# Minibinder mutations at an EthD domain interface

The target is an EthD domain-containing protein from Rhodococcus.

Target sequence: MHTLMVLYGRPDDHDAFRAYYRDTHLPIARKLPGVRAIRHTVDIAAAEGPTPFAAIFEADFDSAEEMFAALASPEGAAAQADVPHFATGGVQILHFEPTST

Starting minibinder: SEAERRRNAAEAEIIIRVLYLAFNAGGREDMERVLEKFMPSFSPGQQRALLELLEEKIRRPEGGPGAEEQAEMVRAAFRRFRELVEEDEANQ

Structure prediction before any mutation:
């Protein structure tokens, strides 16, 4: 199991970010091949003070190899190319092998 | 079309970055396996754009931090991707 996590920073216009993410970006991102599960939110609270992040997207894959293949696919390239259209607060792309306790 | 070529070129830059990430995570062999998995999903125009960009980066390597690792990745990716295209053409 390998998880892709995309963290979106605070944008210039939160309402515009949320509308575009929901109506345009997610339909594109949902087409990633080889995904076992998707989780996302635009409602993030910090334990103290304002959150530095506007959204989180997570996708699970069977392996890191399957994740990289999805990102390099036509669908993955299209999703990545769409990010600058709405993510004025920046984006961080992380991946990890999740563990549970 | 011209718009299609521009789109293919822009996406090729993104794909090379993903190949570099795969190379850094698991080395040459892991990067080559990633290439093998996604290549069949590409149109001939998309394949051509990626090959052209890889060849250009071999001729004009980027400088800066990590330049040598990127150059090694680019050479390996170009060699492997060209082999895959030639294998596909031979099976036509």

All structures and effects described here come from computational prediction, not from measurement.

## The faces of helices 1 and 2

For the V34L/Q46Y variant, predicted binding is far worse than for the starting design, our first parent sequence. In the parent, V34 on binder helix 2 rests against the target's E65, F68 and A69, while Q46 on helix 3 only grazes the target's P74. The variant cannot be placed on the target with confidence. Either larger side chain might crowd the interface, but the trial does not separate them.

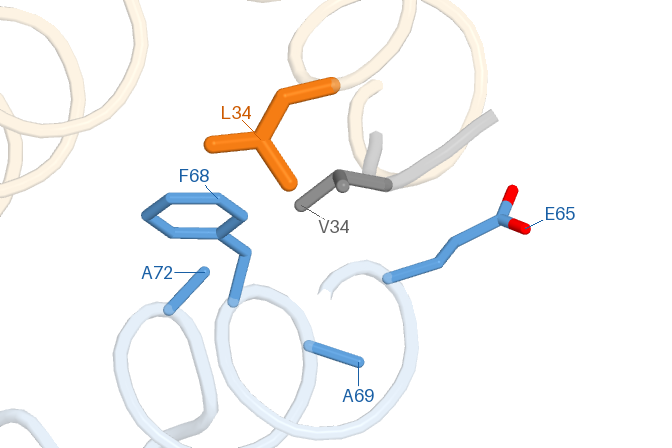
V34L beside target E65, F68, A69 and A72, with the old side chain gray, the new one orange and target residues blue. Throughout, dashed lines are the polar contacts of just the one model drawn; some don't hold up in repeat predictions, and the text doesn't count them.

If you make V18S/S41Y, expected binding drops sharply. V18 on binder helix 1 normally nestles against the target's F68, L71 and A72, and S41 on helix 2 meets the target's P74. Serine offers less nonpolar surface and tyrosine adds a bulky ring, but without a reliable bound structure it is unclear which matters.

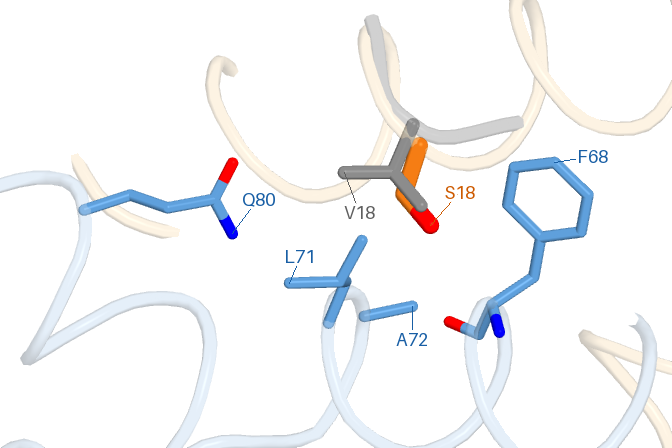
V18S, overlaid on the parent's pose, with target F68, L71, A72 and Q80.

Modelled binding after E11R/L21V deteriorates badly. Both positions lie on binder helix 1, where E11 contacts the target's A77 and L21 reaches the target's F68. One mutation reverses a charge and the other shortens a hydrophobic side chain. No trustworthy complex emerges to show their new contacts.

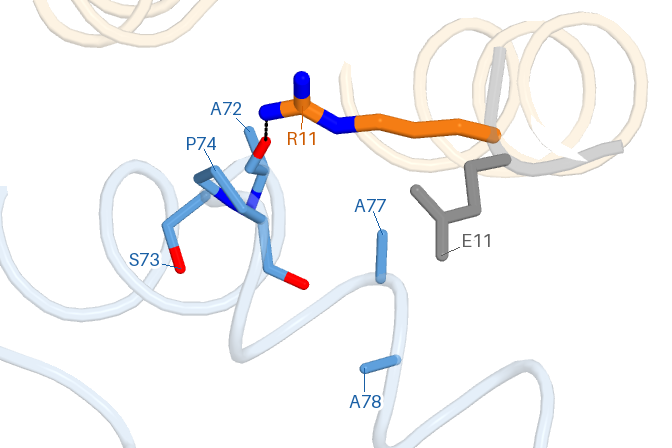
E11R with target A72, S73, P74, A77 and A78.

With V18M/F42N, the binder is predicted to engage the target much less readily. Methionine puts a longer chain where valine fits against the target's F68, L71 and A72. Asparagine removes the aromatic ring with which a binder loop covers the target's S73 and P74. Crowding and lost packing are both plausible, though the variant's placement is too uncertain to tell.

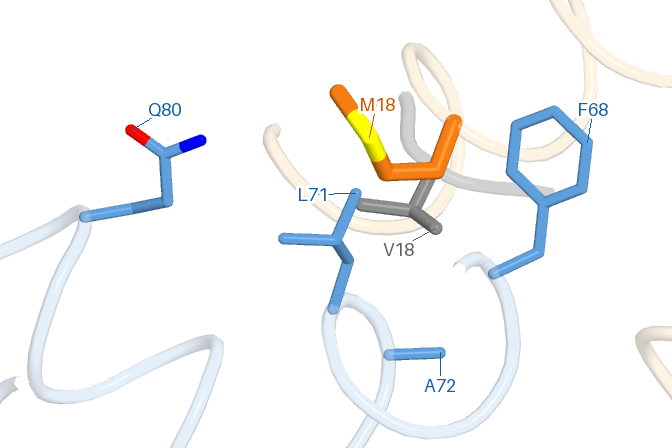
V18M with target F68, L71, A72 and Q80.

Against the target, the I14P/K37D form is computed to perform far worse than the parent sequence, and it has no dependable binding mode. Binder I14 ordinarily lies against the target's Q80 and A81, while K37 forms salt bridges with the target's E65 and E66. Either mutation could be responsible: proline tends to disrupt a helix, and aspartate would face two like charges.

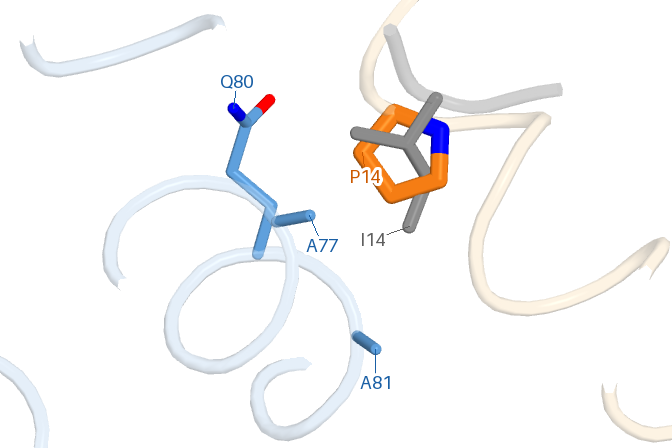
I14P with target A77, Q80 and A81.

## Around the target's P74 and E75

For the A10E/S41R variant, predicted binding is far better. Binder position 10 goes from having no steady contact to just brushing the target's A81. At position 41, serine met only the target's P74, whereas arginine keeps that contact, extends to the target's P33 and forms a salt bridge with its E75. Arginine's reach and positive charge look like the main explanation, although neither mutation is tested alone. Both enter the parent sequence.

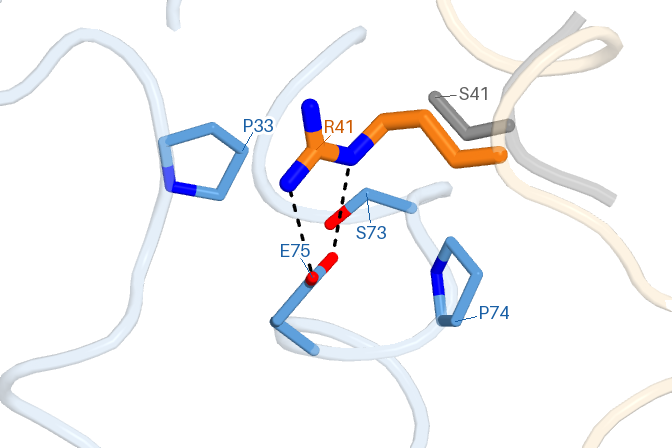
S41R with target P33, S73, P74 and E75.

If you make E11D/R41N in this new parent, expected binding falls steeply and the bound arrangement becomes uncertain. Aspartate keeps the charge of binder E11 but has less reach toward the target's A77. Asparagine is short and neutral, so it cannot reproduce the salt bridge from R41 to the target's E75. Both changes could contribute.

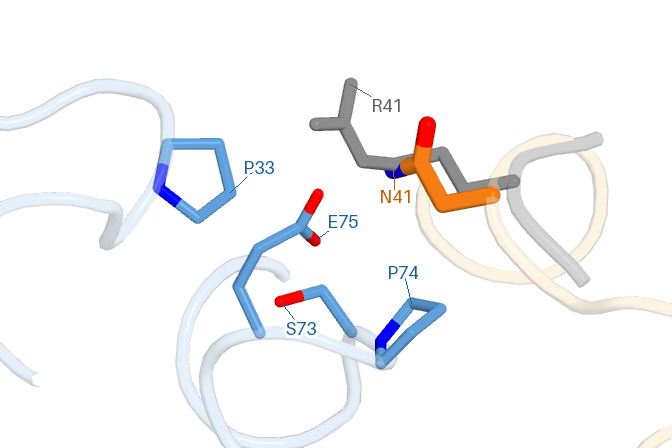
R41N, overlaid on the parent's pose, with target P33, S73, P74 and E75.

## The target helix from E65 to A72

Modelled binding after V18T alone deteriorates greatly. Threonine is about the size of valine and touches the same target residues, F68, L71 and A72, and binder E11 even adds a contact with the target's A78. The contacts therefore do not explain the loss. One possibility is that the new hydroxyl is buried without a hydrogen-bond partner.

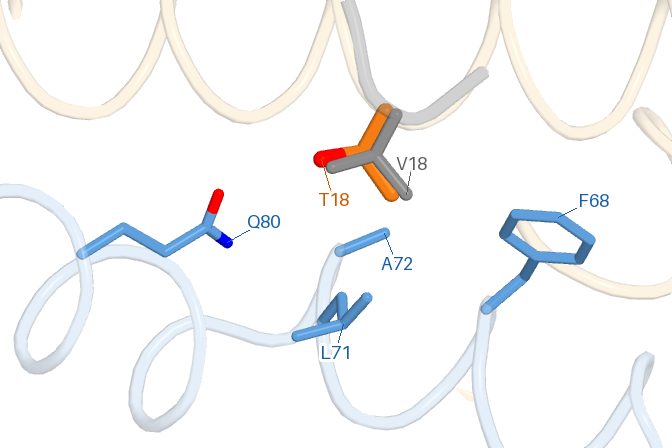
V18T with target F68, L71, A72 and Q80.

Carrying N24Q/D30L, the binder is predicted to bind the target more readily. Position 24 on helix 1 makes no consistent target contact either way. On helix 2, D30 held a negative charge near the target's E65, whereas leucine packs against both that glutamate and the target's F68. Binder L21 meanwhile loses touch with F68. Trading repulsion for packing probably accounts for the gain, though N24Q may contribute. Both mutations are carried forward.

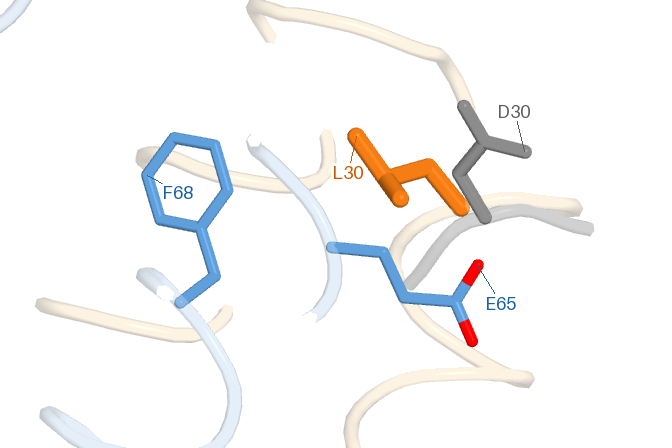
D30L with target E65 and F68.

Against the target, the A25V/K37R form is computed to perform on a par with the parent sequence, which is retained. Valine at binder position 25 meets the target's F68 as alanine did, and arginine preserves the salt bridges to the target's E65 and E66. Elsewhere, binder L21 regains target F68 while V34 loses target A69. Either long, positive side chain seems to suit position 37.

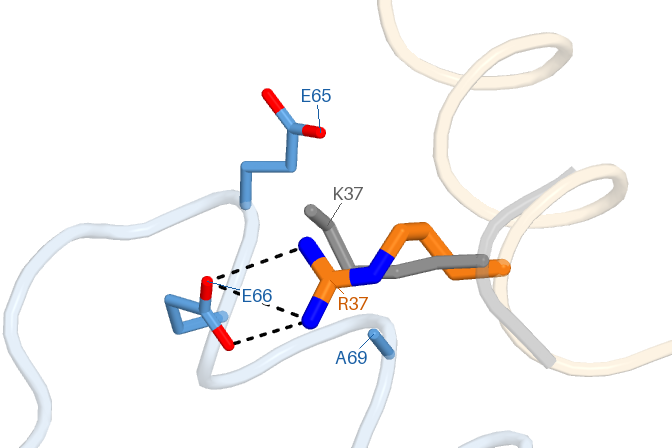
K37R with target E65, E66 and A69.

## The binder loop after helix 2

For the F42M variant, predicted binding is better. Phenylalanine touched the target's S73 and P74, while methionine touches only P74, and binder E11 picks up the target's A78. A flexible chain may let the neighbouring surfaces settle together more comfortably than a rigid ring does, but the contacts alone do not establish that. F42M joins the parent sequence.

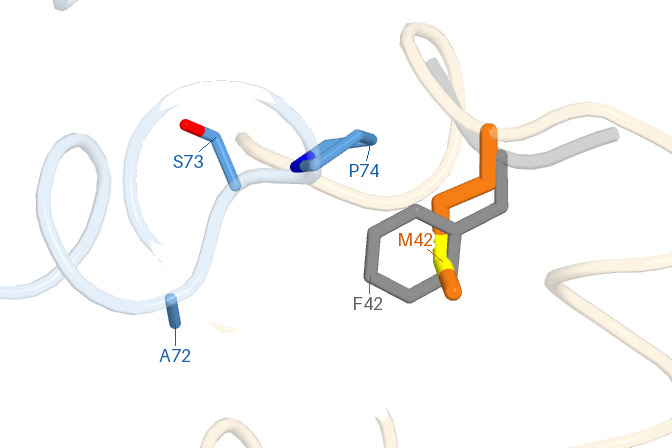
F42M with target A72, S73 and P74.

## Helix 1 across the target's F68 to A81

If you make I15M/A22F, expected binding goes down heavily, leaving no credible docked structure. In the parent, binder I15 sits against the target's A72 and A77, and A22 against the target's F68. Where an alanine already reaches the target, a phenyl ring may have no room, although the longer methionine could also interfere.

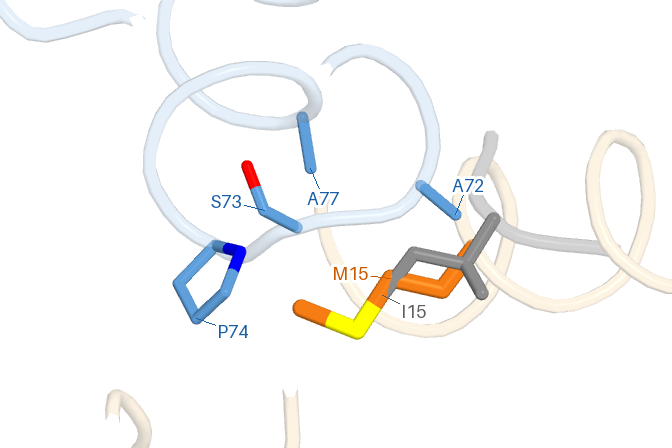
I15M with target A72, S73, P74 and A77.

Modelled binding after I15V remains comparable, and the parent sequence keeps isoleucine. Valine, one carbon smaller, holds on to the target's A72 but no longer reaches its A77. That second contact appears dispensable here, at least when the side chain stays branched and nonpolar.

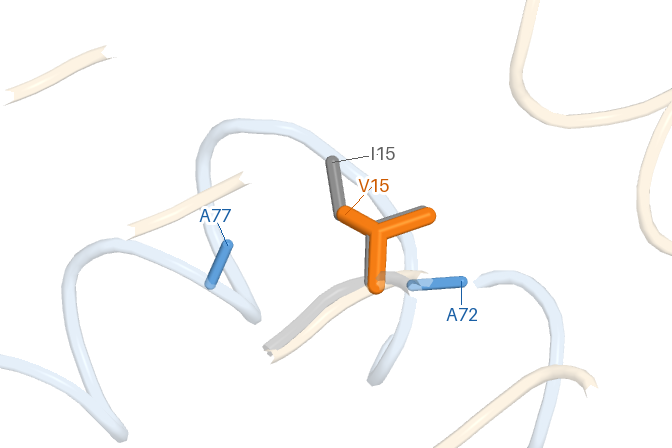
I15V with target A72 and A77.

With I14R, the binder is predicted to bind much less readily. Isoleucine spans the target's A77, Q80 and A81, but arginine retains only A77. Its helix 1 neighbours suffer too: E11 loses target A77 and A78, and I15 loses target A72. On helix 2, L30 gains target A64 and V34 gains target E65. The pattern suggests that the long, charged side chain tips this part of helix 1 away from the target.

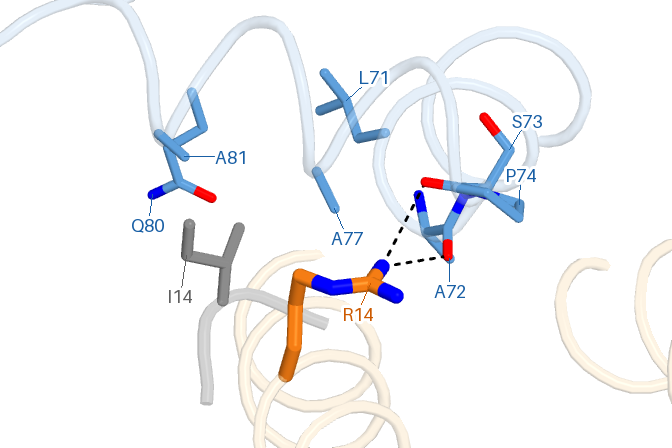
I14R with target L71, A72, S73, P74, A77, Q80 and A81.

Against the target, the V18D form is computed to perform about as well as the parent sequence, so valine stays. Aspartate gives up the target's F68, keeps L71 and A72, and hydrogen-bonds to the target's Q80. Binder R17 also bonds to Q80, while I15 loses target A72 and Q46 loses target P74. The new hydrogen bonds may offset the lost packing. That would fit the poor result for threonine, which gained no such bond, though it was tried in an earlier parent.

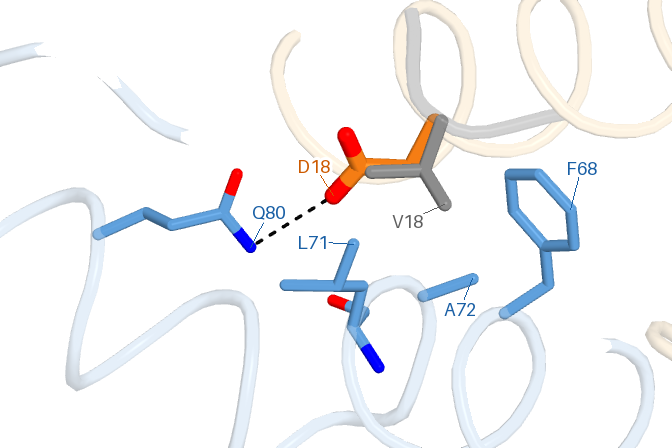
V18D with target F68, L71, A72 and Q80.

## Contacts toward the target's P74, A77 and acidic pair

For the E11S/Q46M variant, predicted binding is far worse. Binder E11 lies along the target's A77 and A78, whereas serine scarcely reaches A77. Q46 rests on the target's P74 in this parent, and methionine makes no lasting target contact. Polar side chains can supply useful packing through their carbon atoms, and losing it at either site could explain the drop.

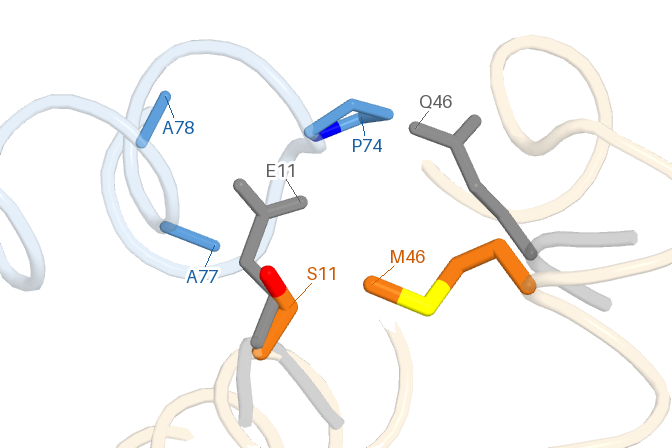
E11S/Q46M with target P74, A77 and A78.

If you make I15L/V34K, expected binding plunges and the complex can no longer be modelled with confidence. Leucine moves the branch point of the side chain facing the target's A72 and A77. Lysine brings length and charge to a spot where valine meets the target's nonpolar F68 and A69. Burying that charge could be costly despite the glutamates nearby, but its effect is not isolated.

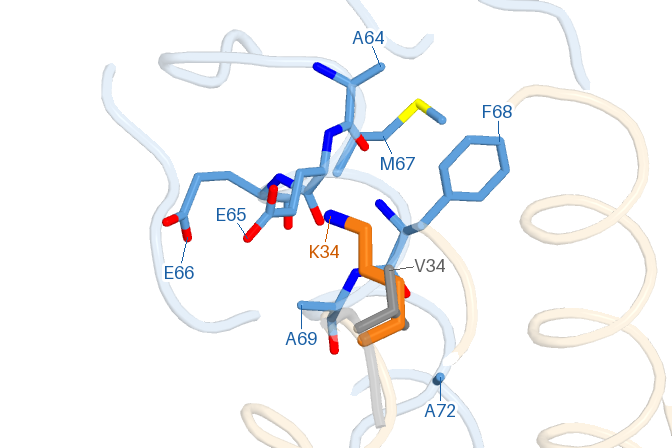
V34K, overlaid on the parent's pose, with target A64, E65, E66, M67, F68, A69 and A72.

Modelled binding after K37G/M42L deteriorates severely. Glycine loses all of the lysine's contacts, including packing with the target's A69 and salt bridges to its E65 and E66, and may also loosen helix 2. Leucine in the binder loop still touches the target's P74, although binder E11 loses target A78. The missing salt bridges are the likelier cause, but M42L may share the blame.

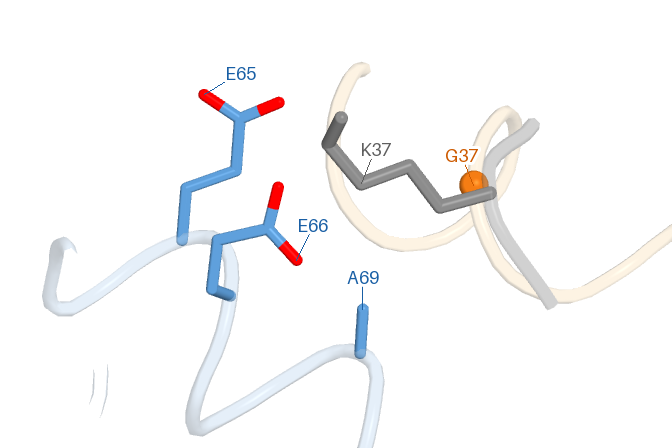
K37G with target E65, E66 and A69.

## The whole interface

The best design overall is A10E/N24Q/D30L/S41R/F42M. It is predicted to bind far better than the start, and its interface is modelled with confidence.

Final sequence: SEAERRRNAEEAEIIIRVLYLAFQAGGRELMERVLEKFMPRMSPGQQRALLELLEEKIRRPEGGPGAEEQAEMVRAAFRRFRELVEEDEANQ

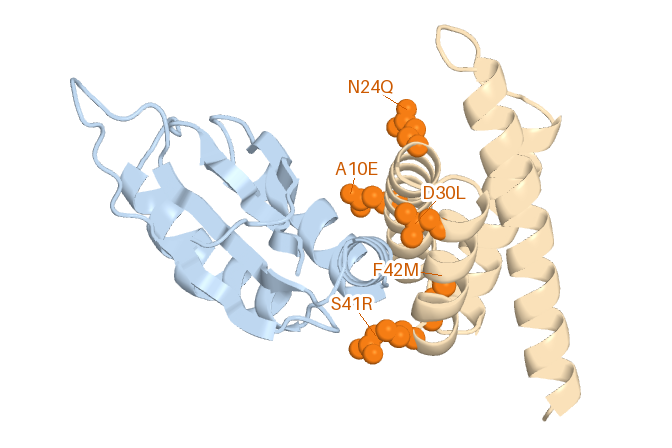
The final complex, with the target pale blue, the binder pale orange and side chains that differ from the start shown as orange spheres.

The predictions favor a binder that covers the target's F68, A69, L71, A72 and A77 with closely fitting nonpolar side chains. On helix 1, that means isoleucine at 14, isoleucine or valine at 15, valine at 18 and probably small residues at 22 and 25. Position 18 also accepts aspartate, apparently because it can bond to the target's Q80. On helix 2, L30, V34 and the unvaried F38 continue the nonpolar face.

Around that face, the favored designs answer the target's glutamates with long, positive side chains: lysine or arginine at binder position 37 for E65 and E66, and arginine at 41 for E75. Methionine is preferred to phenylalanine at 42, and binder E11 and Q46 are worth keeping for their packing.

The clearest things to avoid are arginine at 14 and threonine at 18, each predicted to be very costly alone. The paired mutations also argue, less directly, against negative charge facing the target's E65 and E66, proline or glycine at helical contacts, shorter side chains at 11, and extra bulk at 22 or 34.